Target, a YHS domain-containing (seleno)protein from Geothrix: MSRKIPTILFALGLITTGLLAHTATAMTPSARTMNLLGPNVGVEGYDPVSYWSEGGSKPMQGTIKLTYNHAGVNYRFVNEKNLETFKMSPERFLPQYGGYCAWAIGAINQRVDVNPNHYVIRDGKLYLFFSDANIVTHDFWKKDTVALIEKGDAAYGKLLAE

Starting binder, a 92-residue minibinder: MKDDIKIVEEKIERPEKDPSPDDILDVLIFLYIVVKELGDKELLKAAEDLLDQFKKLKKKDVFDKSFRKKIEKLIKKIKKVIEDNEDDEDDD

The predicted pose of the binder on its target:
């Protein structure tokens, strides 16, 4: 029997099932709300602190050797300073919309992967965007930023509540 | 992915309001991204061609019905590829 449910929607079943058996897997992250590399790596393996002034304001890939689990997601860091900074206030450094493309959430209510080097920090919040050689979704997002943030916040809030 | 395509398809086929040029562009950008993730080179070329055609169109209030039908045709092909891939992925 073939299934027509995309990989992204598969995570919905994991959340409802995981709440029943609670020893080692109580904090299983859901791909429905989190953009994960492999089973549970956040921000495409990029150091979430490196985006911010505390981490040098230049997104950089972290190393698997410096990993910290927060809410079931493994985050990687460039150095121990950033890892310790993250541990003190993890949610402060994380991208909006679980690290999905901010344009896609706001404009079309879709979860789209990102290029971790294409970002904006606005009003203390980190937004990531899809990009390749032909399309940089940040270019479309910035034409109507306030409206797309409002729509994205509403759409993502709905995903979290479901 | 198939349910995500249906939402986008509804913007083109059954708009409660006439779609704006930005609505159509948003659909084309999303279809491009989907096809790129699928890795289908023929569909990727088709998506790129539609984006190029969109860029050459005047920014007037009117989009040609034949252009929207080209988008619908691309959507149908994408849905077919997604369905075929999901059947393969469900095999153990």
């Amino acid at each position: 029997m073939s299934r027509k449910i995309p990989t992204i929607l598969f995570a919905l079943g994991l959340i409802t099932t995981g709440l029943l058996a609670h020893t080692a897997t109580a904090m299983t992250p859901s791909a429905r709300t989190m953009n994960l590399l492999g089973p549970n790596v956040g921000v495409e393996g990029y150091d979430p602190v490196s985006y911010w002034s505390e981490g040098g304001s230049k997104p950089m890939q972290g190393t698997i050797k410096l990993t910290y689990n927060h809410a079931g997601v493994n985050y990687r860091f460039v150095n121990e300073k950033n890892l310790e900074t993250f541990k003190m206030s993890p949610e402060r450094f994380l991208p909006q919309y679980g690290g999905y493309c901010a344009w896609a959430i706001g404009a079309i209510n879709q979860r789209v992967d990102v290029n971790p080097n294409h970002y904006v920090i606005r009003d203390g919040k980190l937004y990531l965007f899809f990009s390749d050689a032909n399309i940089v979704t940040h270019d479309f997002w910035k034409k109507d930023t306030v409206a797309l943030i409002e729509k994205g916040d509403a759409a993502y809030g709905k995903l979290l509540a479901e | 992915m198939k349910d995500d395509i249906k939402i986008v398809e509804e913007k083109i086929e059954r708009p409660e309001k006439d779609p704006s040029p930005d609505d159509i562009l948003d659909v084309l950008i999303f279809l491009y991204i989907v096809v790129k993730e699928l890795g289908d080179k023929e569909l990727l070329k088709a998506a790129e061609d539609l984006l190029d055609q969109f860029k050459k169109l005047k920014k007037k209030d009117v989009f040609d019905k034949s252009f929207r039908k080209k988008i619908e045709k691309l959507i149908k092909k994408i849905k077919k590829v997604i369905e075929d891939n999901e059947d393969d992925e469900d095999d153990d």

The target site combines helical residues, including W103, I108 and F140, with loop residues Q110, R111, V112, F130, D132, N134 and I135. Binder helix 2 supplies most of the starting contacts, from L25, D26, I29, F30, Y32, I33 and K36. Below, numbers above 100 always denote target residues, and lower ones belong to the binder unless stated otherwise. All structures and effects come from comparing computed models, not from measurement.

## Mutant 1: F30Y

The binder bearing F30Y is predicted to engage the target more tightly than the starting design does. The helix 2 ring still rests against I108, Q110 and V112, and tyrosine adds a hydrogen bond to Q110, plausibly the source of the gain. The pose shifts, bringing V8 against Q110 and breaking a hydrogen bond between E48 and N134. This mutant becomes the current lead.

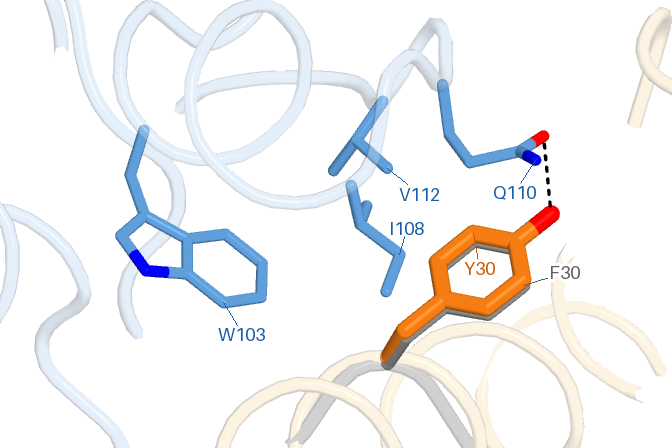
F30Y beside target W103, I108, Q110 and V112, with the old side chain gray, the new one orange and target residues blue. The close-ups each come from a single predicted structure, whose polar contacts are dashed; a bond that most other predictions lack is treated as absent in the text.

## Mutant 2: K36E

Carrying K36E, the binder forms a far weaker predicted interaction than the current lead. K36, on helix 2, makes a salt bridge with D132. Glutamate holds no steady contact and the binder adopts a different pose, probably because like charges now repel.

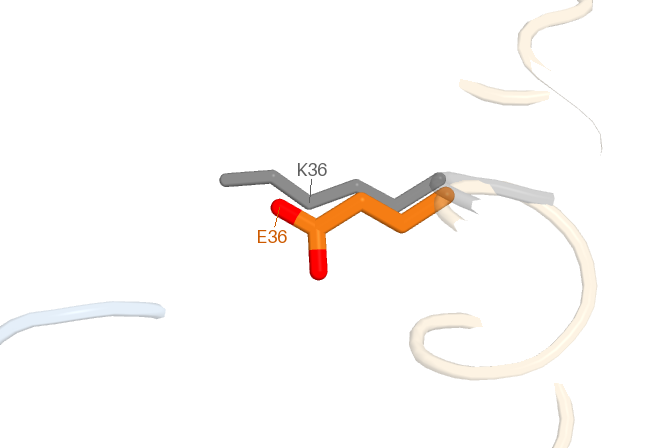
K36E, with the old binder laid onto the new pose and no target residue close enough to draw.

## Mutant 3: Y32N + D90I

For Y32N + D90I, the computed result is a loss in binding. Y32 lies against F130, D132 and I135 and hydrogen-bonds to D132 and N134, whereas the shorter asparagine reaches only I135. L25 also leaves F140. Position 90, on helix 4, has no steady contact either way, making the lost tyrosine the likelier cause.

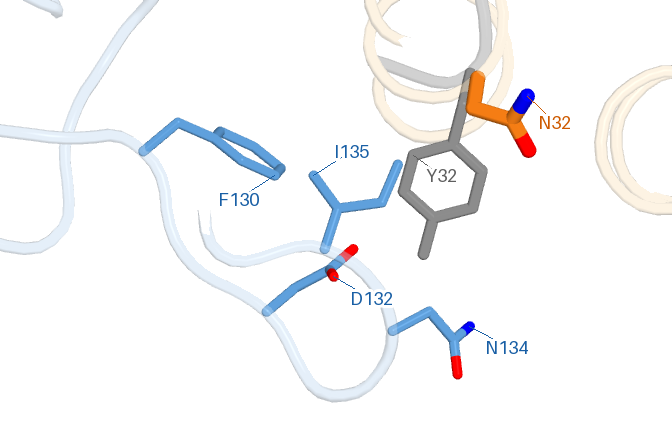
Y32N with target F130, D132, N134 and I135.

## Mutant 4: M1G + E89L

The model estimates that M1G + E89L diminishes binding. Neither the N-terminal position nor position 89, on helix 4, steadily touches the target before or after. The pose is different, but the contacts offer no explanation.

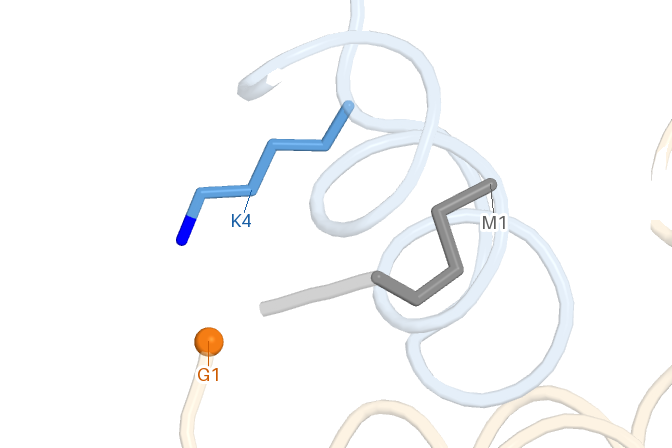
M1G near target K4, with the old binder laid onto the new pose.

## Mutant 5: D3L + Y32S

After D3L + Y32S, the binder is expected to lose affinity. Loop position 3 stays free of the target, while serine only grazes I135, apparently too small to replace the ring and its hydrogen bonds. In the shifted pose, I7 replaces V8 against Q110 and E48 bonds to N134 again, without making up the loss.

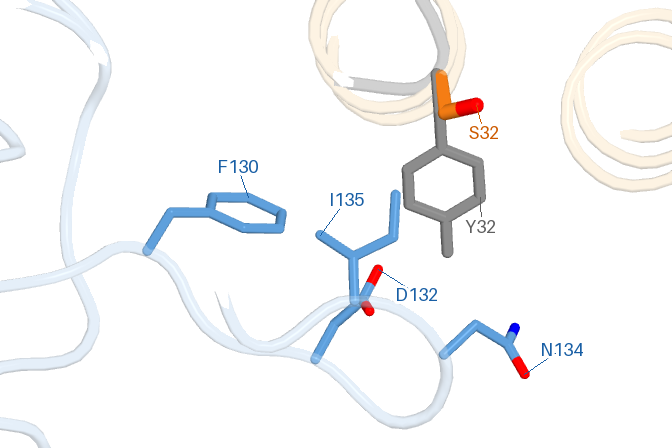
Y32S with target F130, D132, N134 and I135.

## Mutant 6: K36L + E89K

With K36L + E89K, the modelled grip loosens greatly. Leucine gives up the D132 salt bridge and leans on F130, while I29 picks up I135. The lost charge pair may matter, but a contribution from K89 cannot be excluded, although it makes no steady contact.

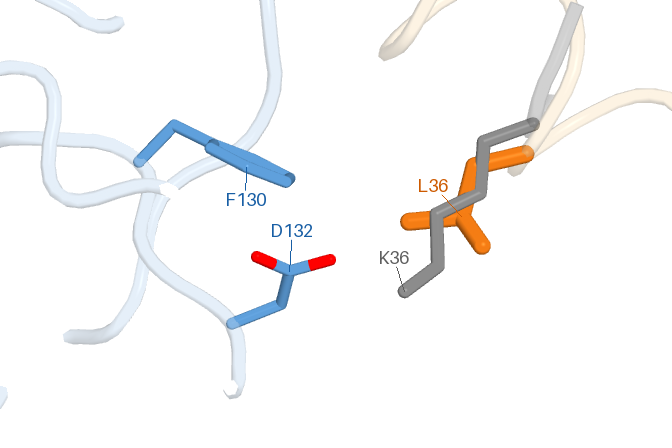
K36L with target F130 and D132.

## Mutant 7: K2L + Y32M

The binder bearing K2L + Y32M is predicted to engage the target less tightly than the current lead. Loop position 2 remains unengaged. Methionine retains only I135, suggesting that a flexible hydrophobic chain cannot stand in for a ring with a hydroxyl. The pose shifts, and K36 gains a hydrogen bond to N134.

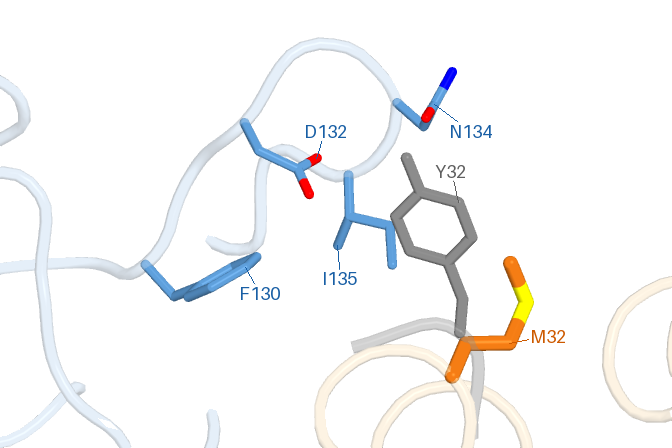
Y32M with target F130, D132, N134 and I135.

## Mutant 8: D4Y + Y30Q

Carrying D4Y + Y30Q, the binder forms a far weaker predicted interaction. No reliable pose emerges, so the new contacts are unknown. D4 only brushes Q110 in the current lead, which makes removal of the well-seated Y30 ring the stronger suspect.

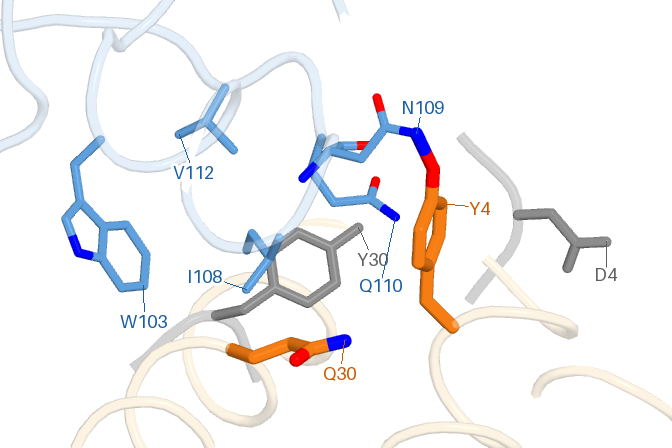
Y30Q and D4Y with target W103, I108, N109, Q110 and V112.

## Mutant 9: D4E

For D4E, the computed binding is roughly at parity with the current lead. The longer loop side chain touches Q110 and target A11 and forms a salt bridge with R111, alongside a backbone hydrogen bond to Q110. The pose shifts and V8 leaves Q110, perhaps offsetting these additions. The edit is not kept.

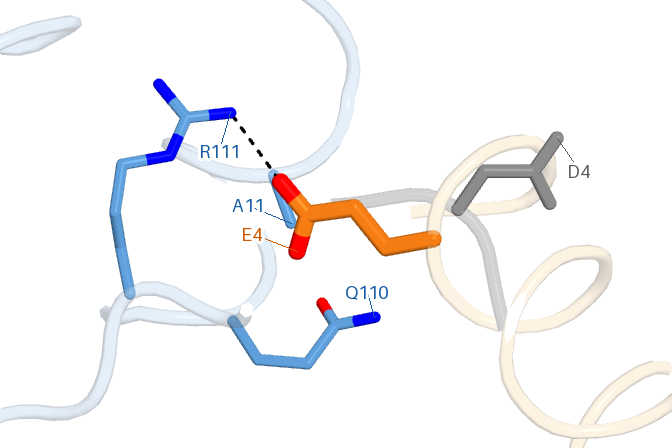
D4E with target A11, Q110 and R111.

## Mutant 10: Y32K + E89K

The model estimates that Y32K + E89K sharply diminishes binding. Lysine at 32 meets only I135 and finds no salt bridge with D132. L25 loses F140 and I33 loses V112, hinting that Y32 helps seat the whole helix. K89 makes no steady contact, though it also appears in the large loss of mutant 6.

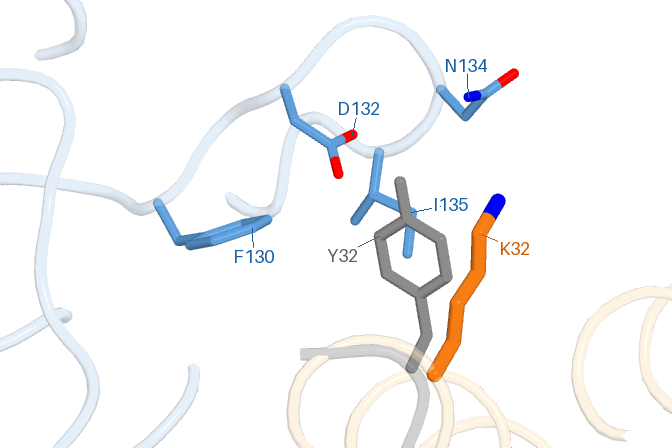
Y32K with target F130, D132, N134 and I135.

## Mutant 11: D3R + D90A

After D3R + D90A, the binder is expected to gain affinity. Where D3 has no steady contact, arginine hydrogen-bonds to the backbone of R111, while position 90 remains unengaged. E48 regains its bond to N134, and V8 leaves Q110. Neither edit is tested alone, and both pass into the current lead.

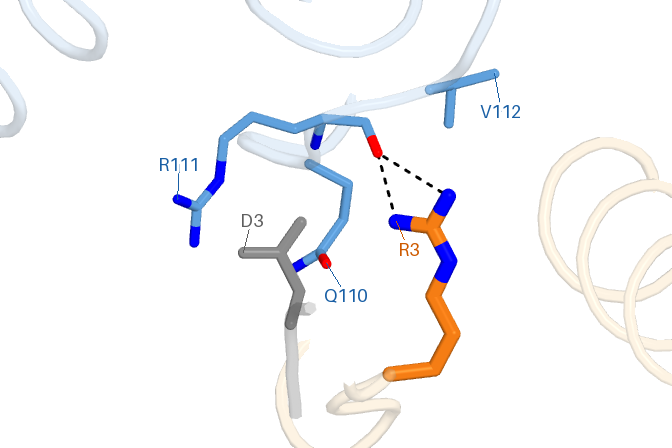
D3R with target Q110, R111 and V112, with the old binder laid onto the new pose.

## Mutant 12: R3I + K36I

With R3I + K36I, the modelled grip neither tightens nor loosens appreciably. The R111 backbone bond disappears, and I36 merely skims D132, while M1 settles against V112. That new contact may compensate, but neither polar interaction appears indispensable. The current lead keeps R3 and K36.

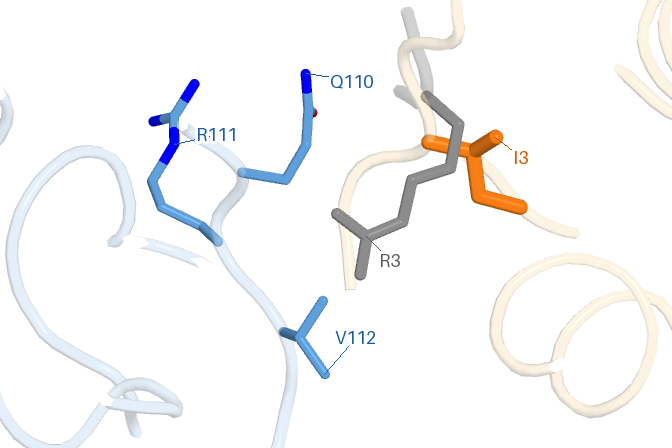
R3I with target Q110, R111 and V112.

## Mutant 13: E48L + D64T

The binder bearing E48L + D64T is predicted to engage the target more tightly than the current lead. On helix 3, leucine trades the hydrogen bond to N134 for packing against it, and loop position 64 stays out of contact. Y32 now also rests on N134, and I7 on Q110. Closer packing without a charge to desolvate may help, though the edits cannot be separated. Both are carried forward.

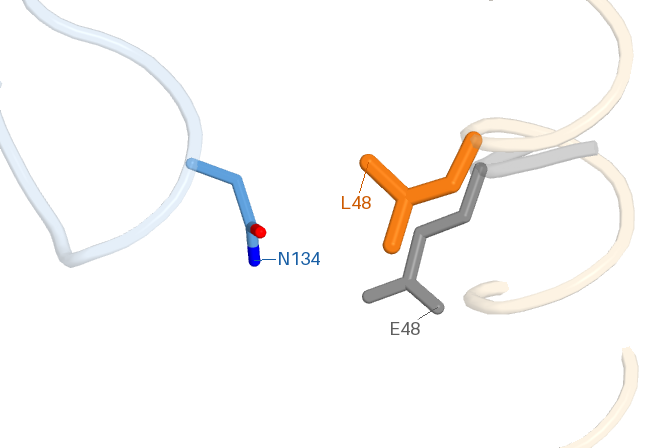
E48L with target N134.

## Mutant 14: L50M + K77I

Carrying L50M + K77I, the binder forms a far weaker predicted interaction. Both positions gain contacts they lacked: M50, on helix 3, meets target I15, and I77, on helix 4, meets N134. The pose shifts, possibly to a poorer fit, but the added contacts do not themselves explain the loss.

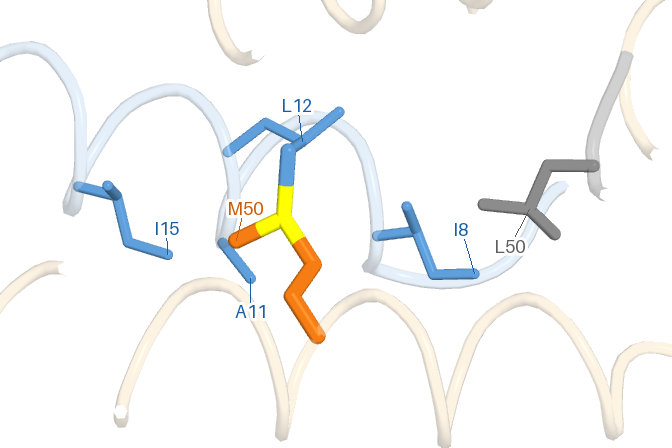
L50M with target I8, A11, L12 and I15, with the old binder laid onto the new pose.

## Mutant 15: D4Y + I7V

For D4Y + I7V, the computed result is a loss in binding. On helix 1, the shorter valine keeps Q110 but no longer reaches I108, and Y4 only brushes Q110 and R111. R3 loses its backbone bond and sits near the like charge of R111. Reduced packing and repulsion could both contribute.

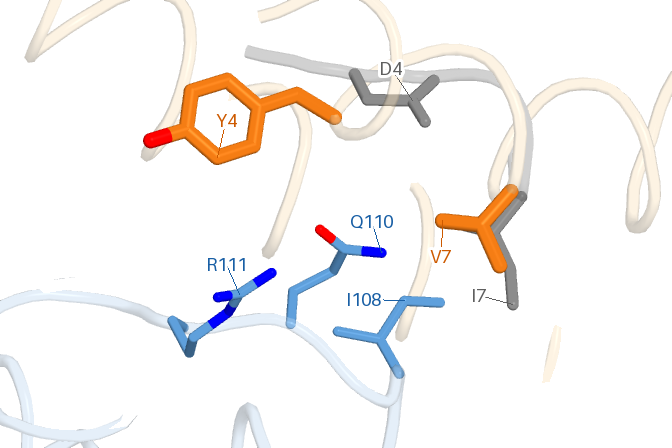
I7V and D4Y with target I108, Q110 and R111.

## Mutant 16: Y30H

The model estimates that Y30H greatly diminishes binding. Histidine keeps I108 but loses V112 and Q110, including the hydrogen bond. I7 and K11 leave I108, and R3 exchanges its backbone bond for proximity to the charge of R111. New hydrogen bonds from D4 to Q110 and from K11 to the A107 backbone do not rescue it. The smaller, more polar ring seems unable to cover this patch.

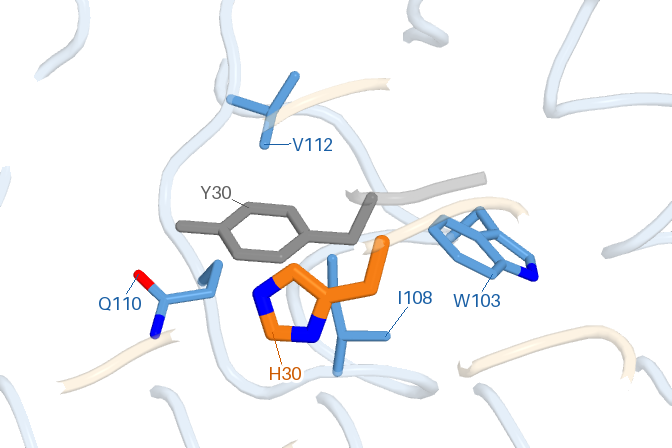
Y30H with target W103, I108, Q110 and V112.

## What the target wants

The best design overall is mutant 13, which carries D3R + F30Y + E48L + D64T + D90A. It has a confidently modelled interface and is predicted to bind far better than the start.

Final sequence: MKRDIKIVEEKIERPEKDPSPDDILDVLIYLYIVVKELGDKELLKAALDLLDQFKKLKKKDVFTKSFRKKIEKLIKKIKKVIEDNEDDEADD

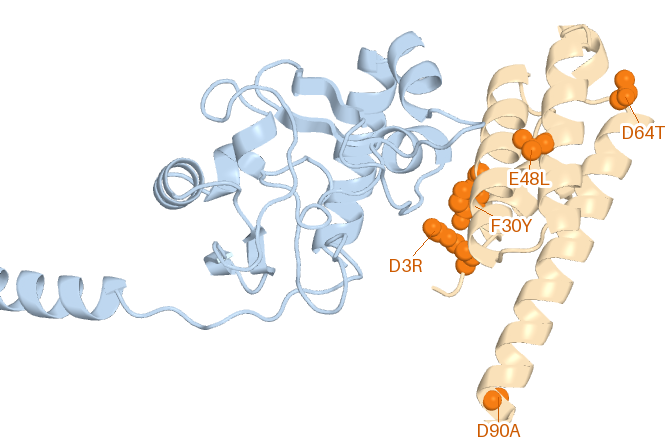
The final complex, with the target pale blue, the binder pale orange and side chains that differ from the start as orange spheres.

The predictions favor a binder anchored by helix 2, with tyrosine at 30 and 32. Y30 covers I108 and V112 while hydrogen-bonding to Q110, and Y32 spans F130 and I135 while bonding to D132 and N134. Around them, L25, D26, I29 and I33 fit against W103, F140, V112 and F130, although these binder positions are never varied. Opposite D132, position 36 suits lysine, with isoleucine tolerated in one pairing.

At the edges, the favored design places arginine at 3 by the R111 backbone, I7 and K11 against I108, and leucine at 48 against N134, though none is tested in isolation. The predictions argue against an acid at 36, smaller polar residues at 30 and non-aromatic replacements at 32. They also give no support to adding peripheral contacts that come at the cost of shifting the pose.